# Designing a minibinder against an oxidoreductase subunit E

A phenylalanine on one of the target's helices is the landmark of this site, with a tyrosine beside it and a leucine close by. The target is bacterial NAD(P)H-dependent oxidoreductase subunit E, and the binder is a helical protein of 64 residues.

Target sequence: MAFRFNESELQQINTLLARYPSKMSATLPLLHMVQRREGWVSPDAIEEVARLLELTRIHVADVVSFYTMYHRKPIGKHLVSVCRTLCCQLVGQEDLSAYLRQRFSLADDHVATDPSGTFTVEHVECLGACGAGPVVIIDGQYHERVTVQQLGELLDSLQAAAGHSREAQGNG

Starting binder: SPLLKKIAPYFSEEQLKNALFEALAEGDEEALRILKKAPKIERVYRAFRQHGLEPYMQMIEAVR

Structure prediction before any mutation:
Amino acid sequence: MAFRFNESELQQINTLLARYPSKMSATLPLLHMVQRREGWVSPDAIEEVARLLELTRIHVADVVSFYTMYHRKPIGKHLVSVCRTLCCQLVGQEDLSAYLRQRFSLADDHVATDPSGTFTVEHVECLGACGAGPVVIIDGQYHERVTVQQLGELLDSLQAAAGHSREAQGNG
Amino acid sequence: SPLLKKIAPYFSEEQLKNALFEALAEGDEEALRILKKAPKIERVYRAFRQHGLEPYMQMIEAVR
Repeated sequence: MAFRFNESELQQINTLLARYPSKMSATLPLLHMVQRREGWVSPDAIEEVARLLELTRIHVADVVSFYTMYHRKPIGKHLVSVCRTLCCQLVGQEDLSAYLRQRFSLADDHVATDPSGTFTVEHVECLGACGAGPVVIIDGQYHERVTVQQLGELLDSLQAAAGHSREAQGNG
Repeated sequence: SPLLKKIAPYFSEEQLKNALFEALAEGDEEALRILKKAPKIERVYRAFRQHGLEPYMQMIEAVR
């Protein structure tokens, strides 16, 4: 199926384009909208962004490959983003990263998905959140001053919710 | 933010690139103003030129 922005997204795009001097300047905002909804930037999404902005597919693809925070492969059901900015490193971010690597048997990569395909872990730069470190973002929701224990409880809750949904479906 | 101004001088080239792209995507002109003054900005701009991304460098420099 080809990628298409929904009605609400198209309204946001139209508002954004009215403010910008060129369609090209909207490339990153549109790619962020794609990744926010889909979790990754597919080839079909690249094609649609290029079409809407009257750019070549190659130009948009180059932007996607250059900015390493865009995911070029599907991600797991839940995205766990750990802040690695210096402020968070000073208050224990590395303990969170080590815990995640061990819990999910993750590769030493910038972005890694656990073997079951449920969780994708990445590292991000959270601008200006230094006083609230360490910061973890789970499915777009910020969690501040996160301990290893709290992170484990959050992940356990997400896994239990997935198991509960599966069990309910099986019983129905 | 006030903290960004204090930490931006210590960003690696990759951290600065990522921060610039986030600020561009969000339309955060104050962040762009701070980030374009970071010490490693010319290294990031060199990478933009090498990858044919000069328009994004121009957008950053247009922020007053």

The structures and every effect on binding described here come from computation, with no experiment behind them.

That phenylalanine is target F66, and the binder surrounds it with side chains from helices 2, 4 and 5. Helix 2 also runs past target L28, H32 and Y67, while the binder's N-terminus reaches the target loop around L127. Each variant is built on and compared with the template, meaning the best design so far.

## Around the target's aromatic pair

The first variant is L4M/F11W/A19V/E22I, and the modelled interaction gets much weaker. In the template, binder residues 4, 11 and 19 lie near target L127, and E22 on helix 2 hydrogen-bonds to target H32 and Y67. Isoleucine cannot make those bonds, and tryptophan may crowd the loop. The variant cannot be placed reliably, however, so both explanations are guesses.

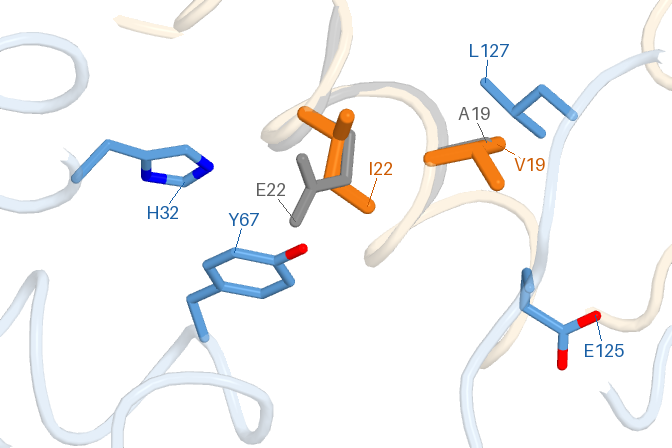
E22I and A19V overlaid on the earlier pose near target H32, Y67, E125 and L127, with old side chains gray, new ones orange and target residues blue. These views use one predicted model apiece and draw its polar contacts as dashes; the text counts only contacts that most of the models share.

With L3Y/A47L/L53F, the modelled interaction gets stronger. On binder helix 5, L53 reached only target F66, whereas F53 also covers H59, D62 and V63. Binder L47 keeps the F66 contact, Y3 lies against target C130 and G131, and H51 gains a hydrogen bond to target D62. A broad ring plausibly covers this helix face better, though the mutations share the credit. This becomes the template.

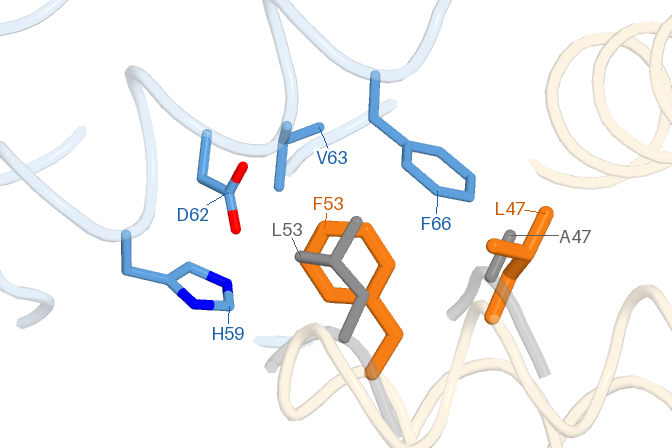
L53F and A47L beside target H59, D62, V63 and F66.

S1G/Y3S/F53L weakens the modelled interaction. Binder residue 53 is back to touching F66 alone, and the bond from binder H51 to target D62 disappears. At the N-terminus, G1 loses serine's hydrogen bond to the target L127 backbone, and S3 only grazes the loop. Lost coverage at either end could be responsible.

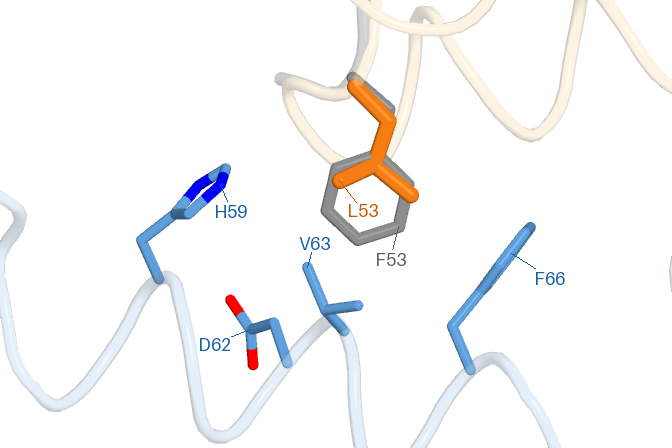
F53L with target H59, D62, V63 and F66.

K17R/F48L/H51Q also gives a weaker modelled interaction. All three new binder side chains still touch target F66, but R17 lacks lysine's hydrogen bond to its backbone and Q51 lacks histidine's bond to target D62. The polar contacts around the ring may therefore matter alongside the hydrophobic ones.

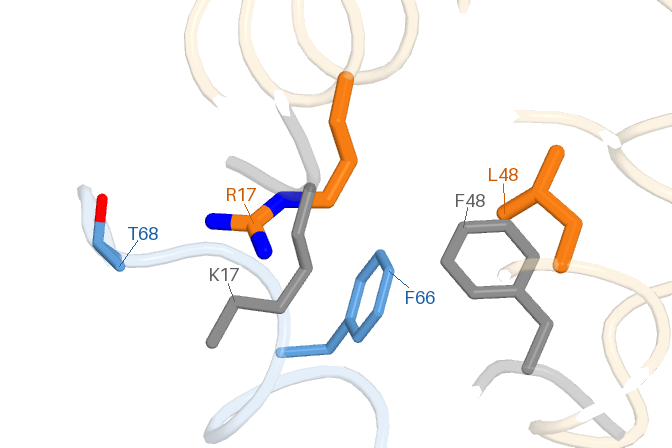
K17R and F48L near target F66 and T68.

## The binder's second and fifth helices

For Y3L/M57I/M59I, the modelled interaction is much weaker. Binder L3 gives up the tyrosine's loop contacts, and on helix 5, I59 keeps target S25 but loses Y20. Binder residue 57 has no lasting contact either way. Isoleucines, being branched near the backbone, might disturb the helix, but the contacts alone hardly explain so large a drop.

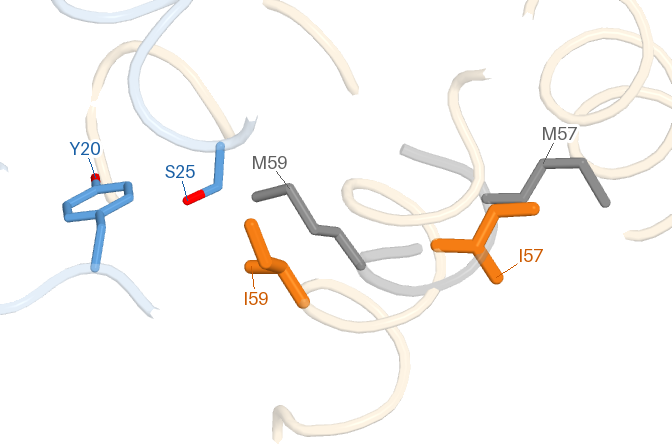
M59I and M57I, shown with target Y20 and S25.

K17R/F21Q sharply weakens the modelled interaction. Binder F21, on helix 2, sat among target L28, F66 and Y67, while Q21 leaves the first two and lies toward Y67, M69 and Y70. Binder E22 loses its hydrogen bonds, and R17 again misses the F66 backbone. A polar amide is probably a poor filling for this hydrophobic patch.

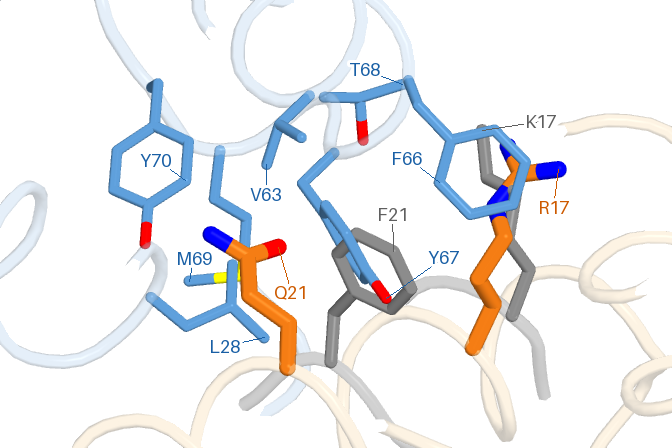
F21Q and K17R amid target L28, V63, F66, Y67, T68, M69 and Y70.

Next comes A25P/M59A, with a far weaker modelled interaction and no trustworthy pose. In the template, binder A25 rests against target L28 and H32, and M59 against target Y20 and S25. Proline lacks the backbone NH that a helix needs, so it may distort helix 2, while alanine probably cannot match methionine's reach.

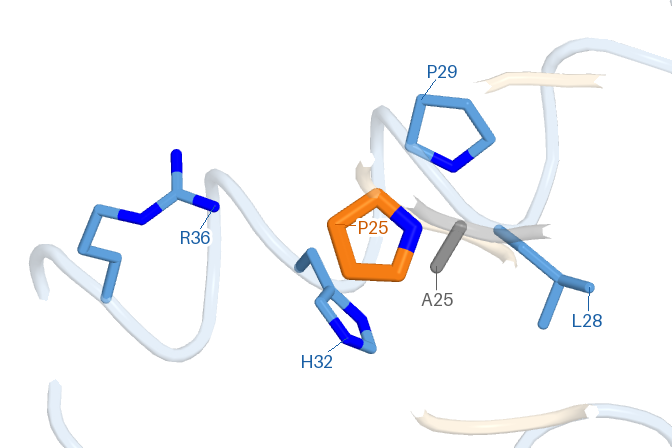
A25P overlaid on the earlier pose, by target L28, P29, H32 and R36.

Under A19D/A25I/Y56F, the modelled interaction again weakens greatly. Binder D19 loses alanine's contact with target L127, and I25 keeps L28 but leaves H32, gaining a backbone bond to target Y20. Without a hydroxyl, binder F56 cannot hydrogen-bond to target T27 or the M24 backbone. N-terminal contacts fall away too. A charge beside leucine and extra bulk at binder position 25 are both plausible costs.

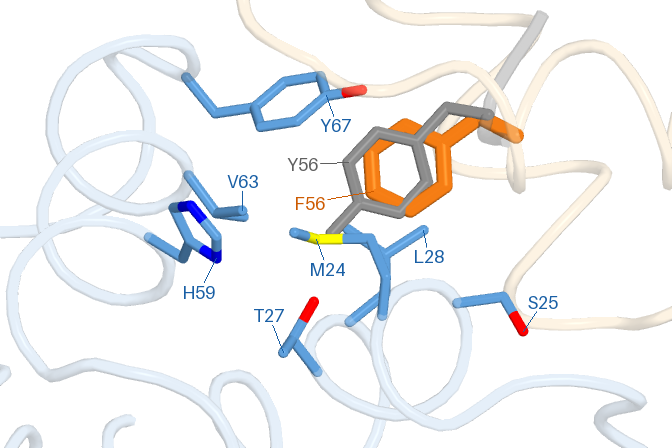
Y56F among target M24, S25, T27, L28, H59, V63 and Y67.

E14K/L24H/A25R/Y56L makes the modelled interaction much weaker, leaving the binding mode uncertain. Binder L24 and A25 both lay against target L28, a nonpolar neighbor that is unlikely to welcome histidine and arginine. The variant also reverses a binder charge near target T68 and removes the Y56 hydroxyl, so the cause cannot be pinned down.

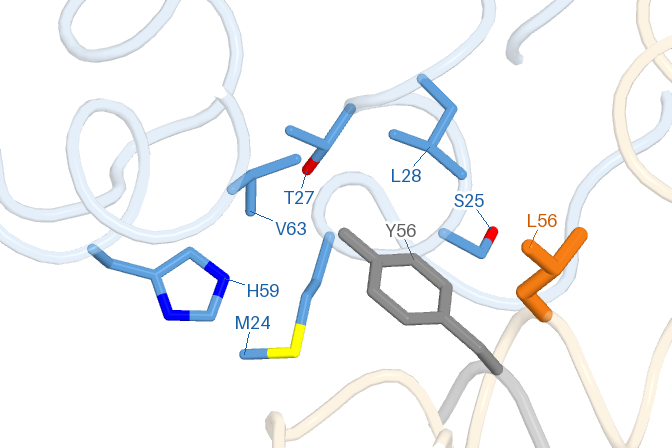
Y56L with target M24, S25, T27, L28, H59 and V63.

## The patch beside the target's leucine

F11M/F21M strengthens the modelled interaction. Binder M21 meets target L28, F66 and Y67 just as phenylalanine did, M11 touches target L127 more lightly than F11, and E22 now lies against target Y67. Flexible methionine may settle into the patch more comfortably, although the contacts change too little to show why the pair helps. Both mutations join the template.

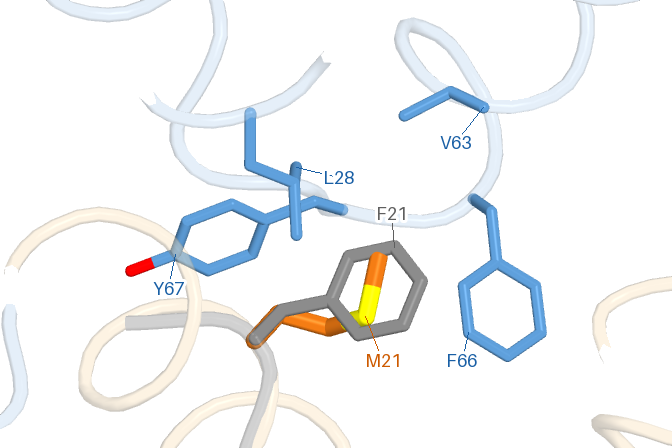
F21M between target L28, V63, F66 and Y67.

The modelled interaction becomes far weaker with K17W/M21R/L24I, and no dependable pose emerges. Arginine at binder position 21 would bring a charge into the hydrophobic patch, which fits the earlier result with glutamine. Tryptophan also removes the lysine that bonded to the target F66 backbone, and I24 changes the shape presented to target L28.

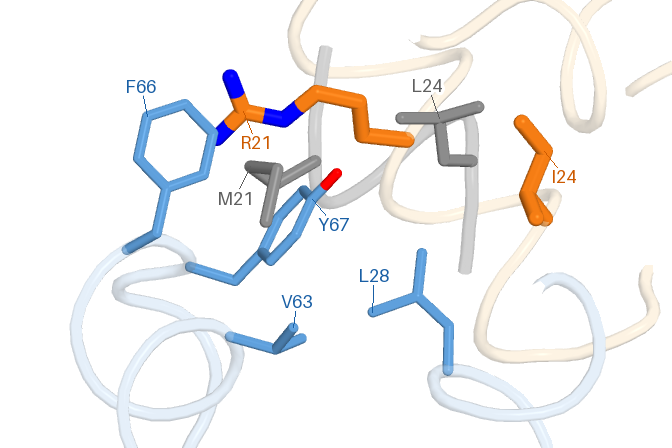
M21R and L24I near target L28, V63, F66 and Y67.

M11V/Y56I leaves the modelled interaction about the same. Binder V11 brushes target L127 as methionine did. I56 keeps target M24 and S25 but loses V63 and the tyrosine's hydrogen bonds, while the backbone of binder residues 24 and 25 gains bonds to target Y20. The hydroxyl thus looks dispensable here, perhaps through compensation, so its loss need not explain the earlier drops. The template is unchanged.

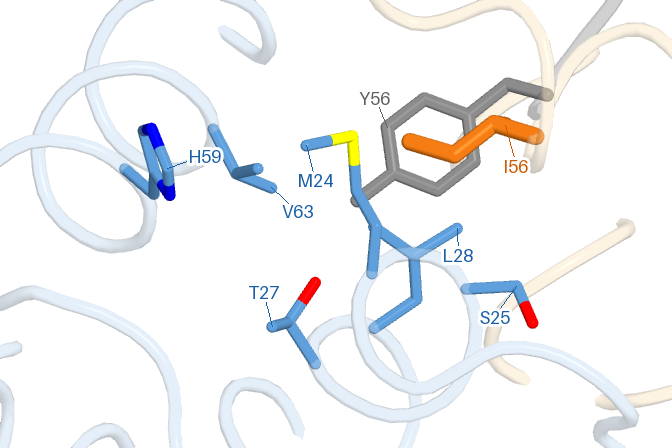
Y56I beside target M24, S25, T27, L28, H59 and V63.

M21Q/A25P/F48L yields a much weaker modelled interaction, with no convincing placement on the target. It puts an amide where binder M21 met the hydrophobic patch, a proline into helix 2, and a smaller side chain where F48 met target F66. Each has appeared in a weaker variant before, though never alone.

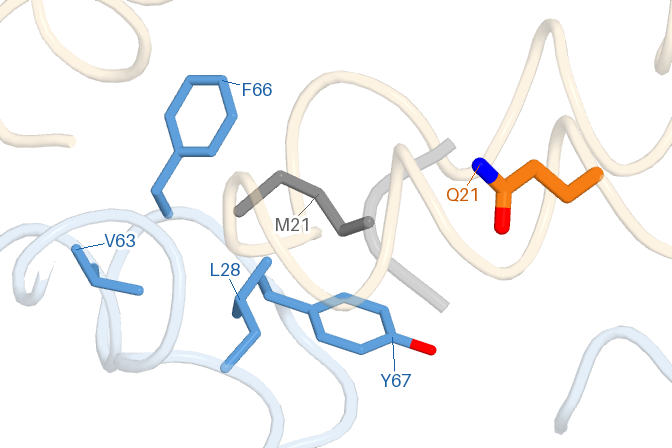
M21Q overlaid on the earlier pose, among target L28, V63, F66 and Y67.

## The polar edge and the loop

With Y10M/M21F/E26F/Y56L, the modelled interaction weakens substantially. Binder F26 lies against target H32 but forfeits glutamate's salt bridge to target R36. L56 lacks the tyrosine's hydrogen bonds, and binder H51 parts from target D62. F21 makes the familiar contacts, and binder residue 10 still only skims target L86. Since phenylalanine at 21 and isoleucine at 56 were tolerated before, the salt bridge is a reasonable suspect.

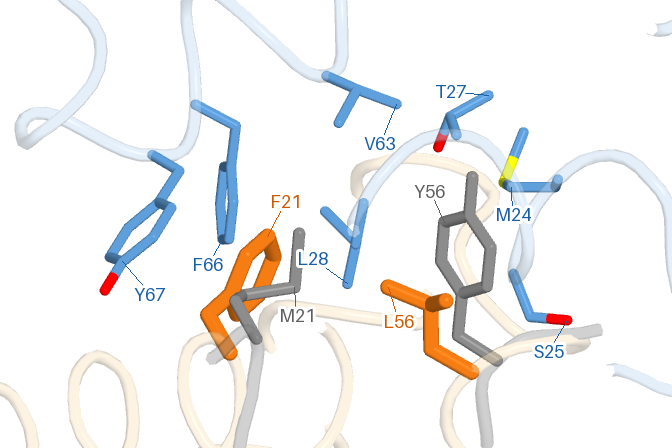
Y56L and M21F with target M24, S25, T27, L28, V63, F66 and Y67.

K6R/E22D produces a weaker modelled interaction. The shorter binder D22 still hydrogen-bonds to target H32 and Y67 but no longer lies closely against their rings. Binder residue 6, on helix 1, stays clear of the target. The reduced packing may account for the loss, though an indirect effect of arginine is possible.

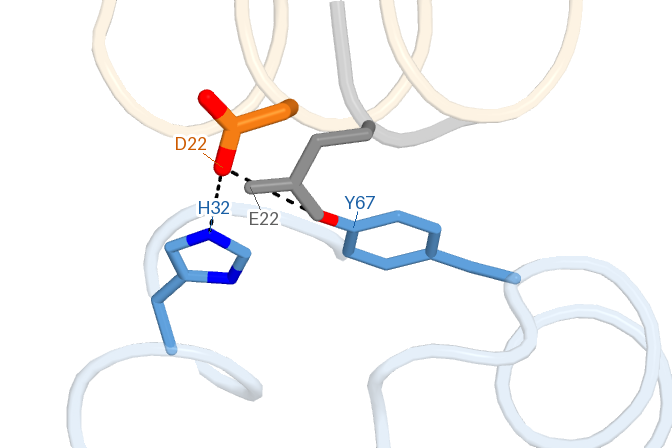
E22D facing target H32 and Y67.

L4V/I7M/E22D/A25G makes the modelled interaction stronger. Here binder D22 keeps its hydrogen bonds and also rests against target Y67, while G25 only grazes target L28, P29 and H32. Removing the methyl group may give helix 2 room to seat the shorter acid. On helix 1, V4 releases target L127 and M7 lightly touches L127 and G128. Binder Y3 moves from target C130 to L127 and Y142, and P2 also reaches Y142. The effect of E22D evidently depends on its company, and all four mutations are kept.

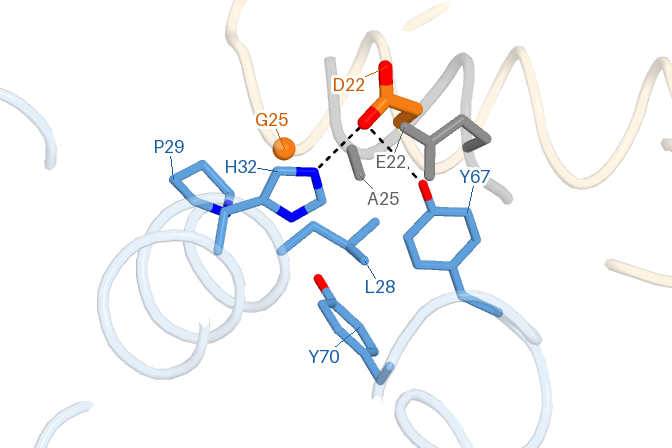
E22D and A25G near target L28, P29, H32, Y67 and Y70.

## What the target wants

That variant is the best overall, with a confidently predicted interface and a far stronger modelled interaction than the starting binder. It carries L3Y/L4V/I7M/F11M/F21M/E22D/A25G/A47L/L53F.

Final binder: SPYVKKMAPYMSEEQLKNALMDALGEGDEEALRILKKAPKIERVYRLFRQHGFEPYMQMIEAVR

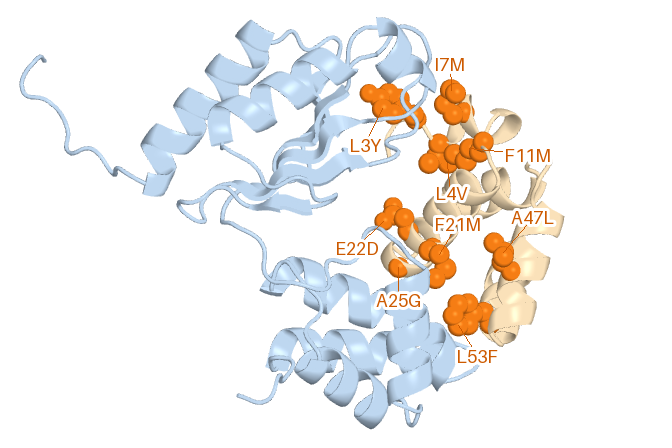
The final complex, with the target pale blue, the binder pale orange and side chains that differ from the start as orange spheres.

The predictions favor a hydrophobic collar around target F66, built from binder M21, L47, F48 and F53. Position 21 suits methionine or phenylalanine, with L24 nearby to cover target L28. An aromatic ring at 53 extends the coverage along the target helix, and M59 reaches target Y20 and S25.

Around that core, they favor polar partners: binder K17 for the target F66 backbone, H51 for D62, an acid at 22 for H32 and Y67, and E26 for R36. Binder Y3 suits the target loop and, in the final model, hydrogen-bonds to target E144. Y56 makes useful-looking bonds, though isoleucine is tolerated there alongside M11V.

The models argue against polar or charged side chains at binder position 21, proline or anything larger than alanine at 25, and hydrophobic replacements for the acids at 22 and 26. Because every variant changes several residues, these preferences are inferences from combinations.